# Designing a minibinder for a 2'-5' RNA ligase superfamily protein

The target is a 2'-5' RNA ligase superfamily protein from Curtobacterium sp. 9128.

Target sequence: MERLVVVGTPERLPASVDRANWPVHVTVLPNFVVDGPAVAAVTSIVREAAQLQSAFGVDLGPPAMFGPRRDIPVLLAEHPVFHALHGSLSGSVEPLSGFRPDHVEFWGTRYRPHATIVPGAQSAGARQISITNLAVASLAGPQARVLVNCQLAARS

Starting binder: NDDDDYYDQPGYISDLALFEAILEYKRLDPELFRVALEALRRRRERYKRSGSPRYPQIDRYWRAAMQ

Here is the predicted structure of the unmutated complex.
Amino acid sequence: MERLVVVGTPERLPASVDRANWPVHVTVLPNFVVDGPAVAAVTSIVREAAQLQSAFGVDLGPPAMFGPRRDIPVLLAEHPVFHALHGSLSGSVEPLSGFRPDHVEFWGTRYRPHATIVPGAQSAGARQISITNLAVASLAGPQARVLVNCQLAARS
Amino acid sequence: NDDDDYYDQPGYISDLALFEAILEYKRLDPELFRVALEALRRRRERYKRSGSPRYPQIDRYWRAAMQ
């Protein structure tokens, strides 16, 4: 059983990420599990989606508080591309062996794209990021191991 | 227990990263500063009520942010 996440990012992620200190990202498929043999199918599905999706800009905001204790500040990252990617990718991974989402309240029609507030992000009156990469990461405790980085198609 | 599944919450950010963001946004983004500061306050109060071993460190962050 492998726990995975799929994220959109402004640039490639490093091979290992501290989950308490992610680089800027917007989650596309929230945490889910599949059986180990299905991991290659997930990475292939995401790579194919990335080949078909042009890089895009997303405006960040308004702020919101996430978590059961409303103490996780985020910027909402609503964009039609995120919803289209979530719909397509979730439909492709749901039939895979052992599939189960960790948080059904953030999956499917309840999906809410967002970015965590991170140090060093330039935001002097402008809150926008460019999504150029899809990554699949395996989650194990406090660490994420990036399995693939898939560059999106060039903007037309 | 308050700390065990925190990594799995959507948008999770550590107490340290939250504190660093507060310091950065203090001059650069007043709305984000206020939201991040309120999140730090809520975590601090929760750790205090629960007796979390994280309380001493988050209290130090809080006091520094309030300078």

Every structure and outcome here is a computed prediction, and none comes from an experiment.

1. Briefly, what does D8L/L18F/L28G do to predicted binding? It impairs it severely, and the binder can no longer be placed reliably. In the parent, our best design so far, Asp8 forms a salt bridge with target Arg19, Leu18 rests against target Pro73, and Leu28 only grazes the target. Lost charge pairing, a bulky ring or a helix loosened by glycine could each be responsible.

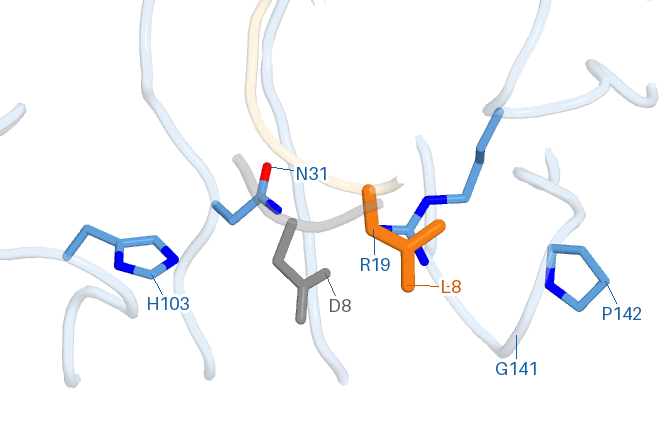
D8L near target Arg19 and His103, with the old side chain gray, the new one orange and target residues blue. In every panel, a dashed line is a polar contact in that particular model; the text goes by what most predictions agree on, which may be fewer bonds.

2. Is D2P/A17S/D29F a predicted upgrade over the parent? No, it's a downgrade. Binder Ser17 gains a hydrogen bond to target Asn21, but Pro2 gives up the salt bridge to target Arg69, and Phe29 trades the one to Arg127 for contact with Gln122 and Gly125. Binder Glu31 and Leu32 also let go of Arg127. The new contacts apparently cannot repay the lost charge pairs.

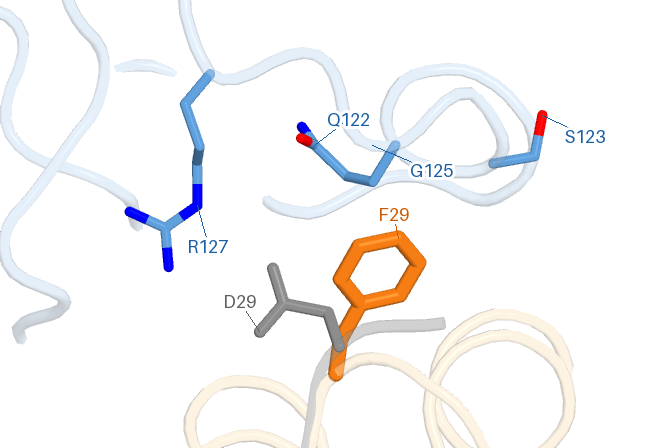
D29F with target Gln122, Gly125 and Arg127.

3. Can you tell me whether predicted binding gets better or worse with L18Y/L28F/E31L? Much worse, most likely, with no dependable bound structure. The binder again has a ring where Leu18 met target Pro73, and Leu31 cannot reproduce the salt bridge from Glu31 to target Arg127. Either is a plausible cause, and Phe28 cannot be excluded.

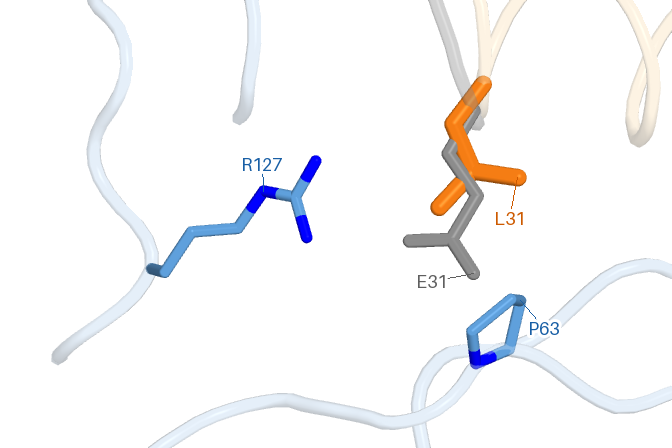
E31L with target Pro63 and Arg127.

4. In short, how does L18G/E31R affect modelled binding? It badly impairs it, leaving the binder's position uncertain. Glycine removes the side chain that touched target Pro73, while binder Arg31 would put a positive charge beside target Arg127. Larger and smaller residues at binder position 18 have both fared poorly, though always alongside other swaps.

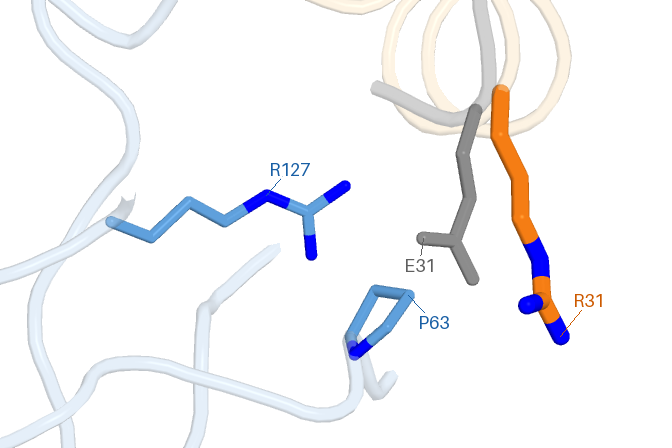
E31R, laid onto the parent's pose, with target Pro63 and Arg127.

5. Would P10Y/S14W/E20M be an upgrade in predicted binding? No, it's a sideways move, and the binder sits differently. Binder Pro10 touched target Phe106 and Glu20 touched Pro119, but neither replacement finds a lasting partner. Trp14 lies against target Thr116, abandoning the backbone hydrogen bond from Ser14 to Ala20. With the pose altered, this says little about what the original arrangement tolerates, and the starting design remains the parent.

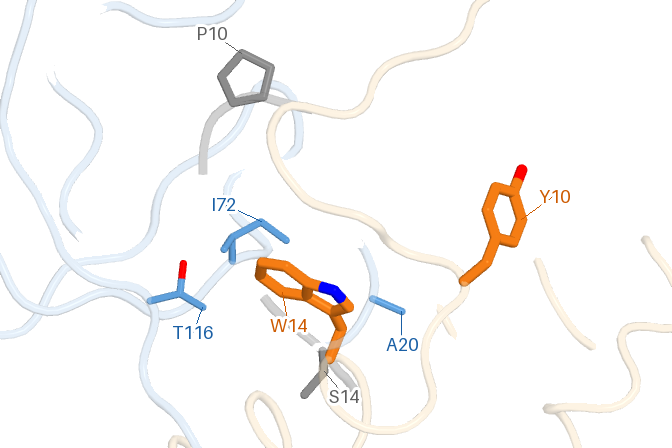
P10Y and S14W, with the old binder laid onto the new pose, near target Ala20, Ile72 and Thr116.

6. Should we expect better or worse binding from S14G/E20R? Much better, most likely, and this variant becomes the parent. Binder Gly14 keeps the backbone hydrogen bond to target Ala20, and Arg20 lies against target Pro119 as the glutamate did. The gains appear nearby: binder Tyr12 reaches target Arg19, Ile13 reaches Val118, and Ala17 reaches Asn21, although contacts with Ile72 and Gly120 are trimmed. Glycine's small size and backbone freedom may let the loop settle closer, but the credit belongs to the pair.

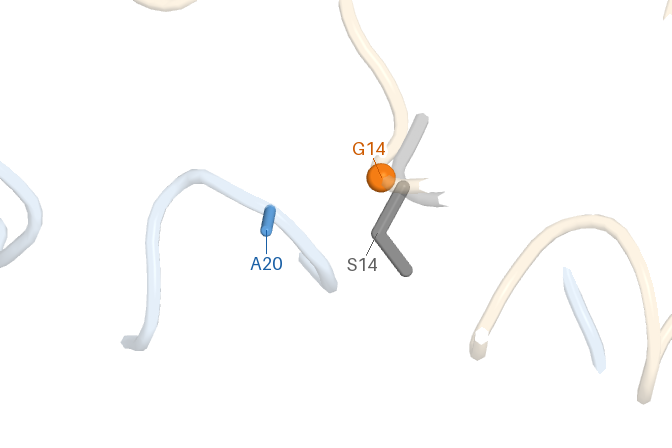
S14G beside target Ala20.

7. Briefly, what is the predicted effect of G11Y/E31D/E38Q on binding? It impairs it greatly. Binder Tyr11 spreads across target Phe66, Ile72 and Phe106 and keeps the backbone bond to Thr116, but its loop neighbors lose Pro68 and Arg19. Gln38 preserves the contact with target Met65. Asp31, a carbon shorter than glutamate, loses the salt bridge to target Arg127, which suggests that reach matters there as well as charge.

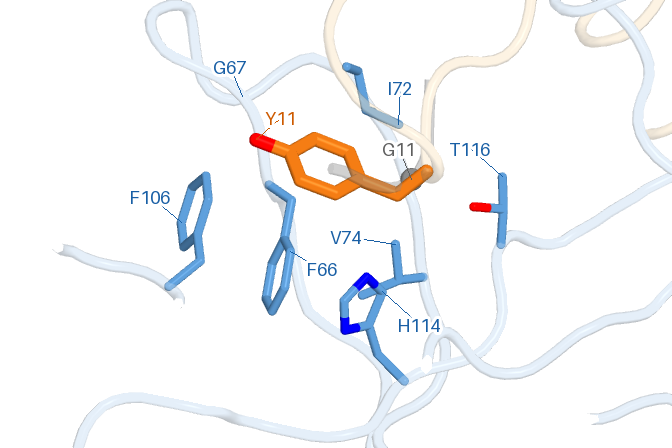
G11Y among target Phe66, Ile72, Phe106, His114 and Thr116.

8. Does D2Q/P10Y/A21L upgrade the parent's predicted binding? No, it's a steep downgrade. Binder Gln2 leaves target Arg69, though Asp3 takes over that salt bridge. Tyr10 keeps target Phe106 but exchanges Phe66 and His103 for Ile72 and Thr116, and binder Tyr7 comes away from Arg19 and Pro142. Where binder Ala21 nestled against target Ile117, Val118 and Pro119, leucine touches only Ile117, perhaps because it is too large for the space.

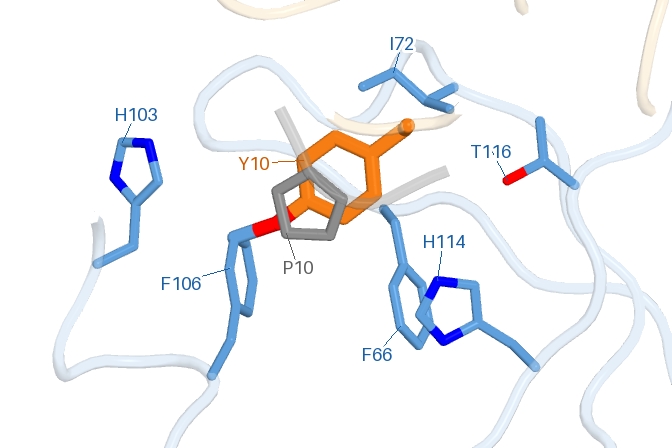
P10Y with target Phe66, Ile72, His103, Phe106 and Thr116.

9. Which way does modelled binding go with Y12V/I13Q/L28V? Most likely it gets far worse. Binder Val12 retains target Ile72 but loses the tyrosine's contacts with Arg19 and Ala20. Gln13 hydrogen-bonds to the backbone of target Pro73 and Ile117, yet loses the nonpolar contact with Val118. Position 28 stays clear of the target, and binder Tyr7 again detaches. The loop appears to have shifted, at a cost its new hydrogen bonds do not cover.

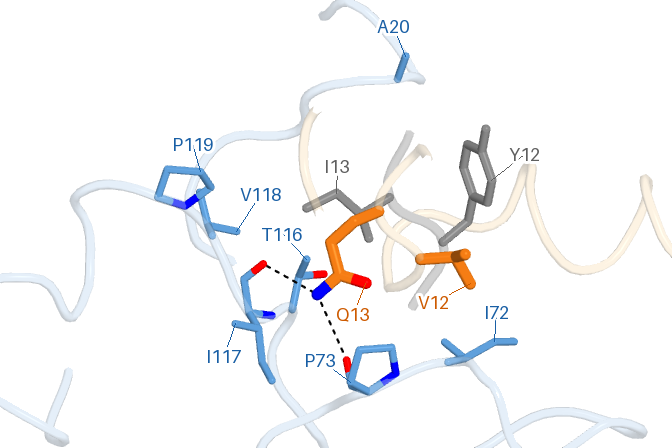
I13Q and Y12V near target Ala20, Ile72, Pro73, Thr116 and Val118.

10. What does L28K/V35I do to predicted binding? Essentially nothing, so the parent stays. Binder Lys28 merely brushes target Ala124. Ile35 keeps valine's contacts with target Pro63 and Ile117 and exchanges Met65 for Pro73. This nonpolar patch seems to accept either branched side chain.

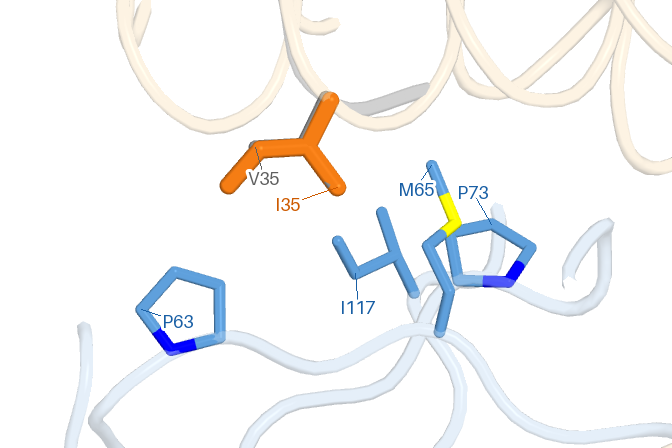
V35I with target Pro63, Met65, Pro73 and Ile117.

11. Is G11Q/L32F/R43E expected to be an upgrade for binding? No, it's a major downgrade, and no trustworthy pose emerges. In the parent, Gly11 bonds through its backbone to target His114 and Thr116, Leu32 fits among Leu75, Ile117 and Arg127, and Arg43 holds Asp71. The first two swaps may crowd close contacts, while the third would set one acid against another.

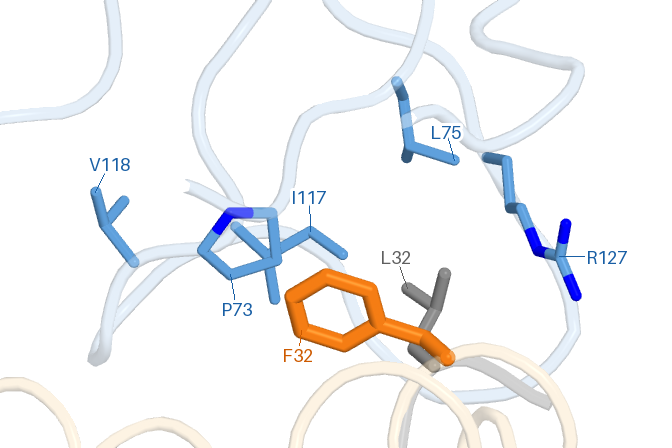
L32F, laid onto the parent's pose, with target Leu75, Ile117 and Arg127.

12. Can you say whether D2Q/E24N/A36L makes predicted binding better or worse? Worse, most likely. Binder Gln2 forfeits the salt bridge to target Arg69, and the shorter Asn24 loses glutamate's contact with Pro119 and its hydrogen bond to the Gly120 backbone. Leu36 reaches target Pro73 and Ile117 better than alanine did, but binder Gly11 and Ile13 both part from Thr116. Those losses seem to outweigh the added packing.

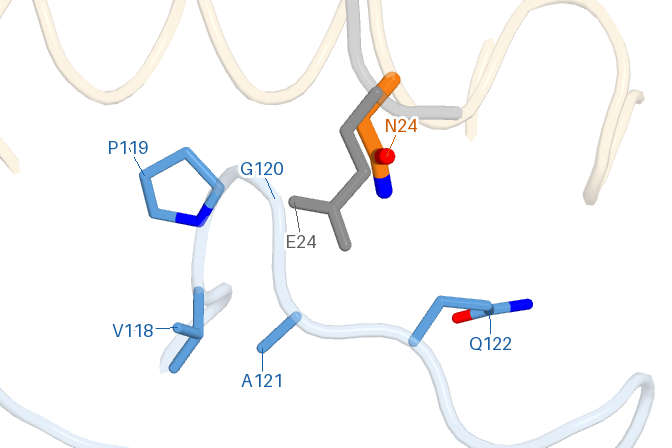
E24N beside target Pro119, Gly120 and Ala121.

13. Briefly, how does Y7D/P10Q/Y25F change computed binding? It has no real effect, and the parent stays. Binder Asp7 loses tyrosine's hold on target Arg19 and Pro142, while Gln10 keeps only Phe106. Phe25 still touches target Ile117 but lacks the hydroxyl that bonded to the Val118 backbone. Binder Ala17 picks up Pro119, yet the contacts do not explain why so many losses cost so little.

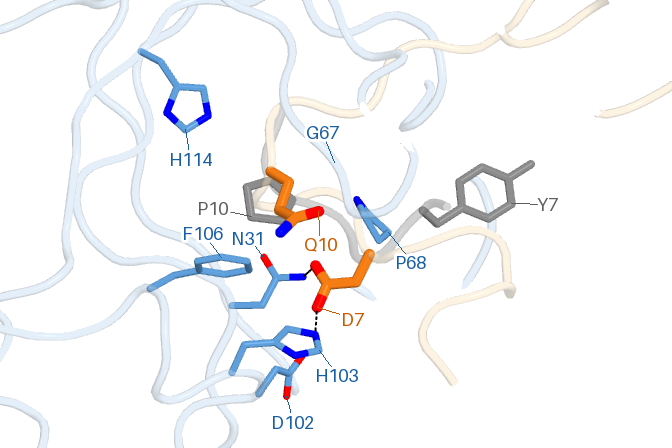
P10Q and Y7D near target Asn31, His103 and Phe106.

14. Do the predictions make A21P/E31M an upgrade? No, it's a large downgrade. Binder Pro21 keeps target Pro119 but loses Ile117 and Val118, and proline may distort this helix. Met31 still touches target Pro63 but has no charge to offer Arg127. Farther away, binder Asp8 loses its bonds to Arg19 and His103. Every variant replacing Glu31 has fared very badly, though none changes it alone.

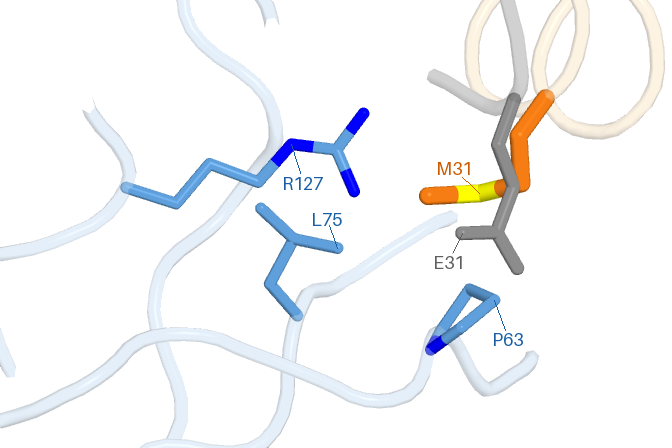
E31M with target Pro63, Leu75 and Arg127.

15. Is binding likely to be better or worse with Y7E/G14S? Far worse, by prediction. Binder Glu7 hardly meets target Arg19, and Ser14 loses the backbone bond to Ala20, while binder Tyr12 also leaves Arg19. Since an acid at position 7 was tolerated in variant 13, suspicion falls on the loss of glycine. That remains an inference, because serine did make this bond in the starting design.

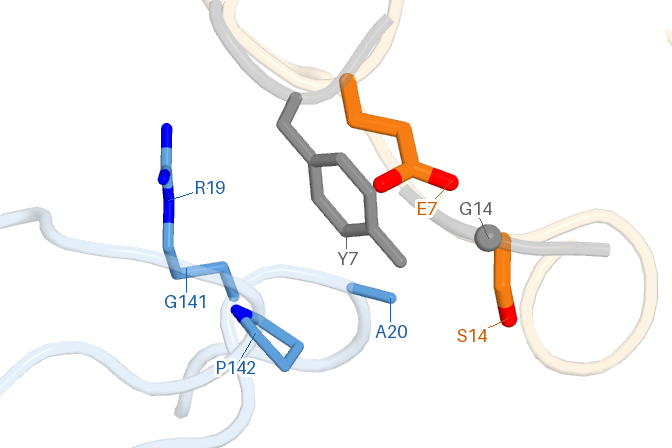
Y7E and G14S with target Arg19, Ala20 and Pro142.

16. In brief, what does Y6D/Q9L/L28K mean for predicted binding? It improves it, making this variant the parent. Binder Asp6 trades tyrosine's hydrogen bond to target Asp71 for a salt bridge with Arg69. Leu9 keeps target Pro68 and adds Ile72, both nonpolar partners that suit leucine. Lys28 only skims the target and already appeared in a neutral variant, so the other two swaps are the likelier contributors. Binder Gly11 loses its bond to target His114, evidently an affordable loss.

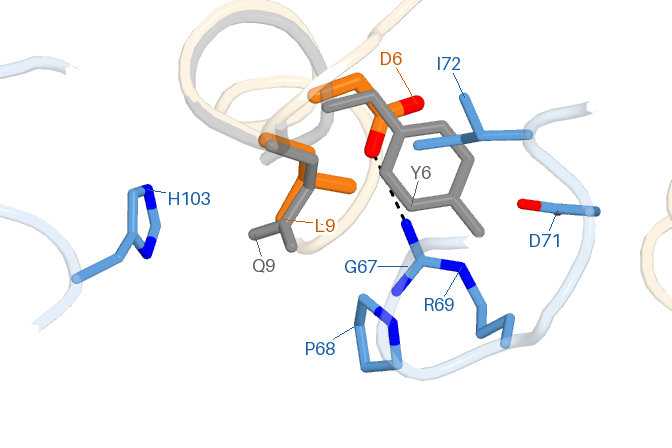
Q9L and Y6D with target Pro68, Arg69, Asp71 and Ile72.

17. Is V35I/A36V a predicted upgrade over this parent? No, it's a sideways move, and neither swap is kept. Binder Val36 meets target Pro73 and Ile117, where alanine made only glancing contact. However, Ile35 gives up Pro73, and binder Ala21 loses Ile117 and Val118. The extra bulk seems to redistribute the packing without improving it.

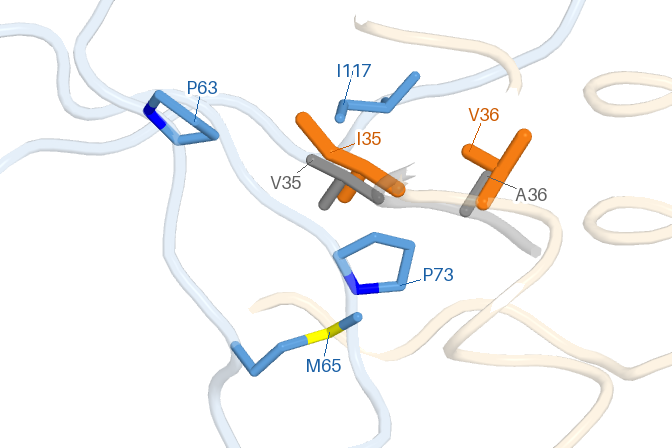
V35I and A36V with target Pro63, Met65, Pro73 and Ile117.

18. Can you tell me whether predicted binding gets better or worse with V35I/A36V/Q57E? Most likely neither, so the parent stands. Binder Ile35 and Val36 make the same trade around target Pro73 and Ile117 as before. Position 57, in the binder's fourth helix, has no persistent target contact as glutamine or glutamate, which fits its apparent lack of effect.

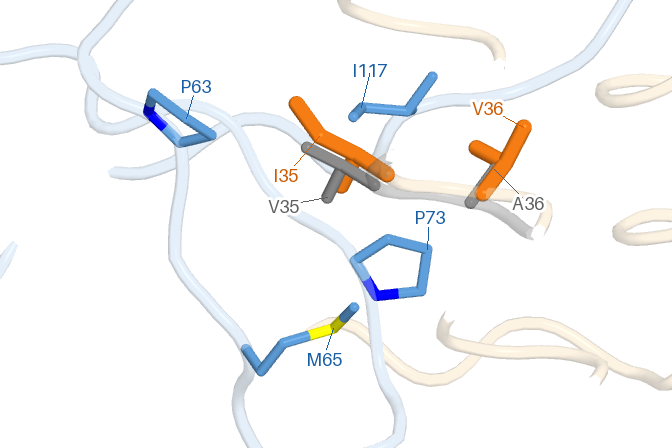
V35I and A36V in the variant also carrying Q57E, with target Pro63, Met65, Pro73 and Ile117.

The best design overall is variant 16, which carries Y6D/Q9L/S14G/E20R/L28K. It has a confidently modelled interface and is predicted to bind far better than the starting design.

Final binder: NDDDDDYDLPGYIGDLALFRAILEYKRKDPELFRVALEALRRRRERYKRSGSPRYPQIDRYWRAAMQ

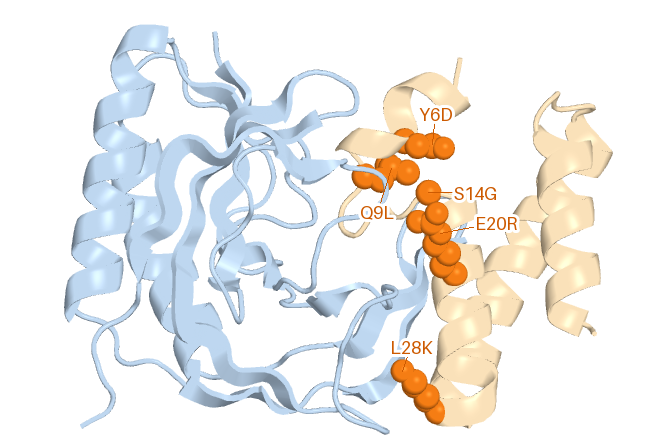
The whole final complex, with the target pale blue, the binder pale orange and the side chains that differ from the start as orange spheres.

What, then, does this target want? Because the swaps came in groups, the preferences are inferred. The predictions favor a close-fitting binder loop, with Leu9 against target Pro68 and Ile72, Tyr12 against Ala20, and Ile13 against Thr116 and Val118. They favor glycine at 11 and 14, where the backbone bonds to target Thr116 and Ala20, with Gly14 accompanied by Arg20 beside target Pro119.

Along the binder's helices, they favor modest nonpolar side chains at Leu18, Ala21, Leu32 and Val35, covering the target's surface around Pro63, Pro73, Leu75 and Ile117. Around that surface they favor matched charges: binder Asp6 for target Arg69, Asp8 for Arg19, Asp29 and the longer Glu31 for Arg127, and Arg43 and Arg46 for Asp71. Binder Glu24 supplies the reach to bond with the target's Gly120 backbone.

The predictions argue against removing or reversing those charges, replacing Leu18 or Ala21, and adding bulk at Gly11 or Leu32. Slightly larger side chains at binder positions 35 and 36 are tolerated but bring no predicted gain.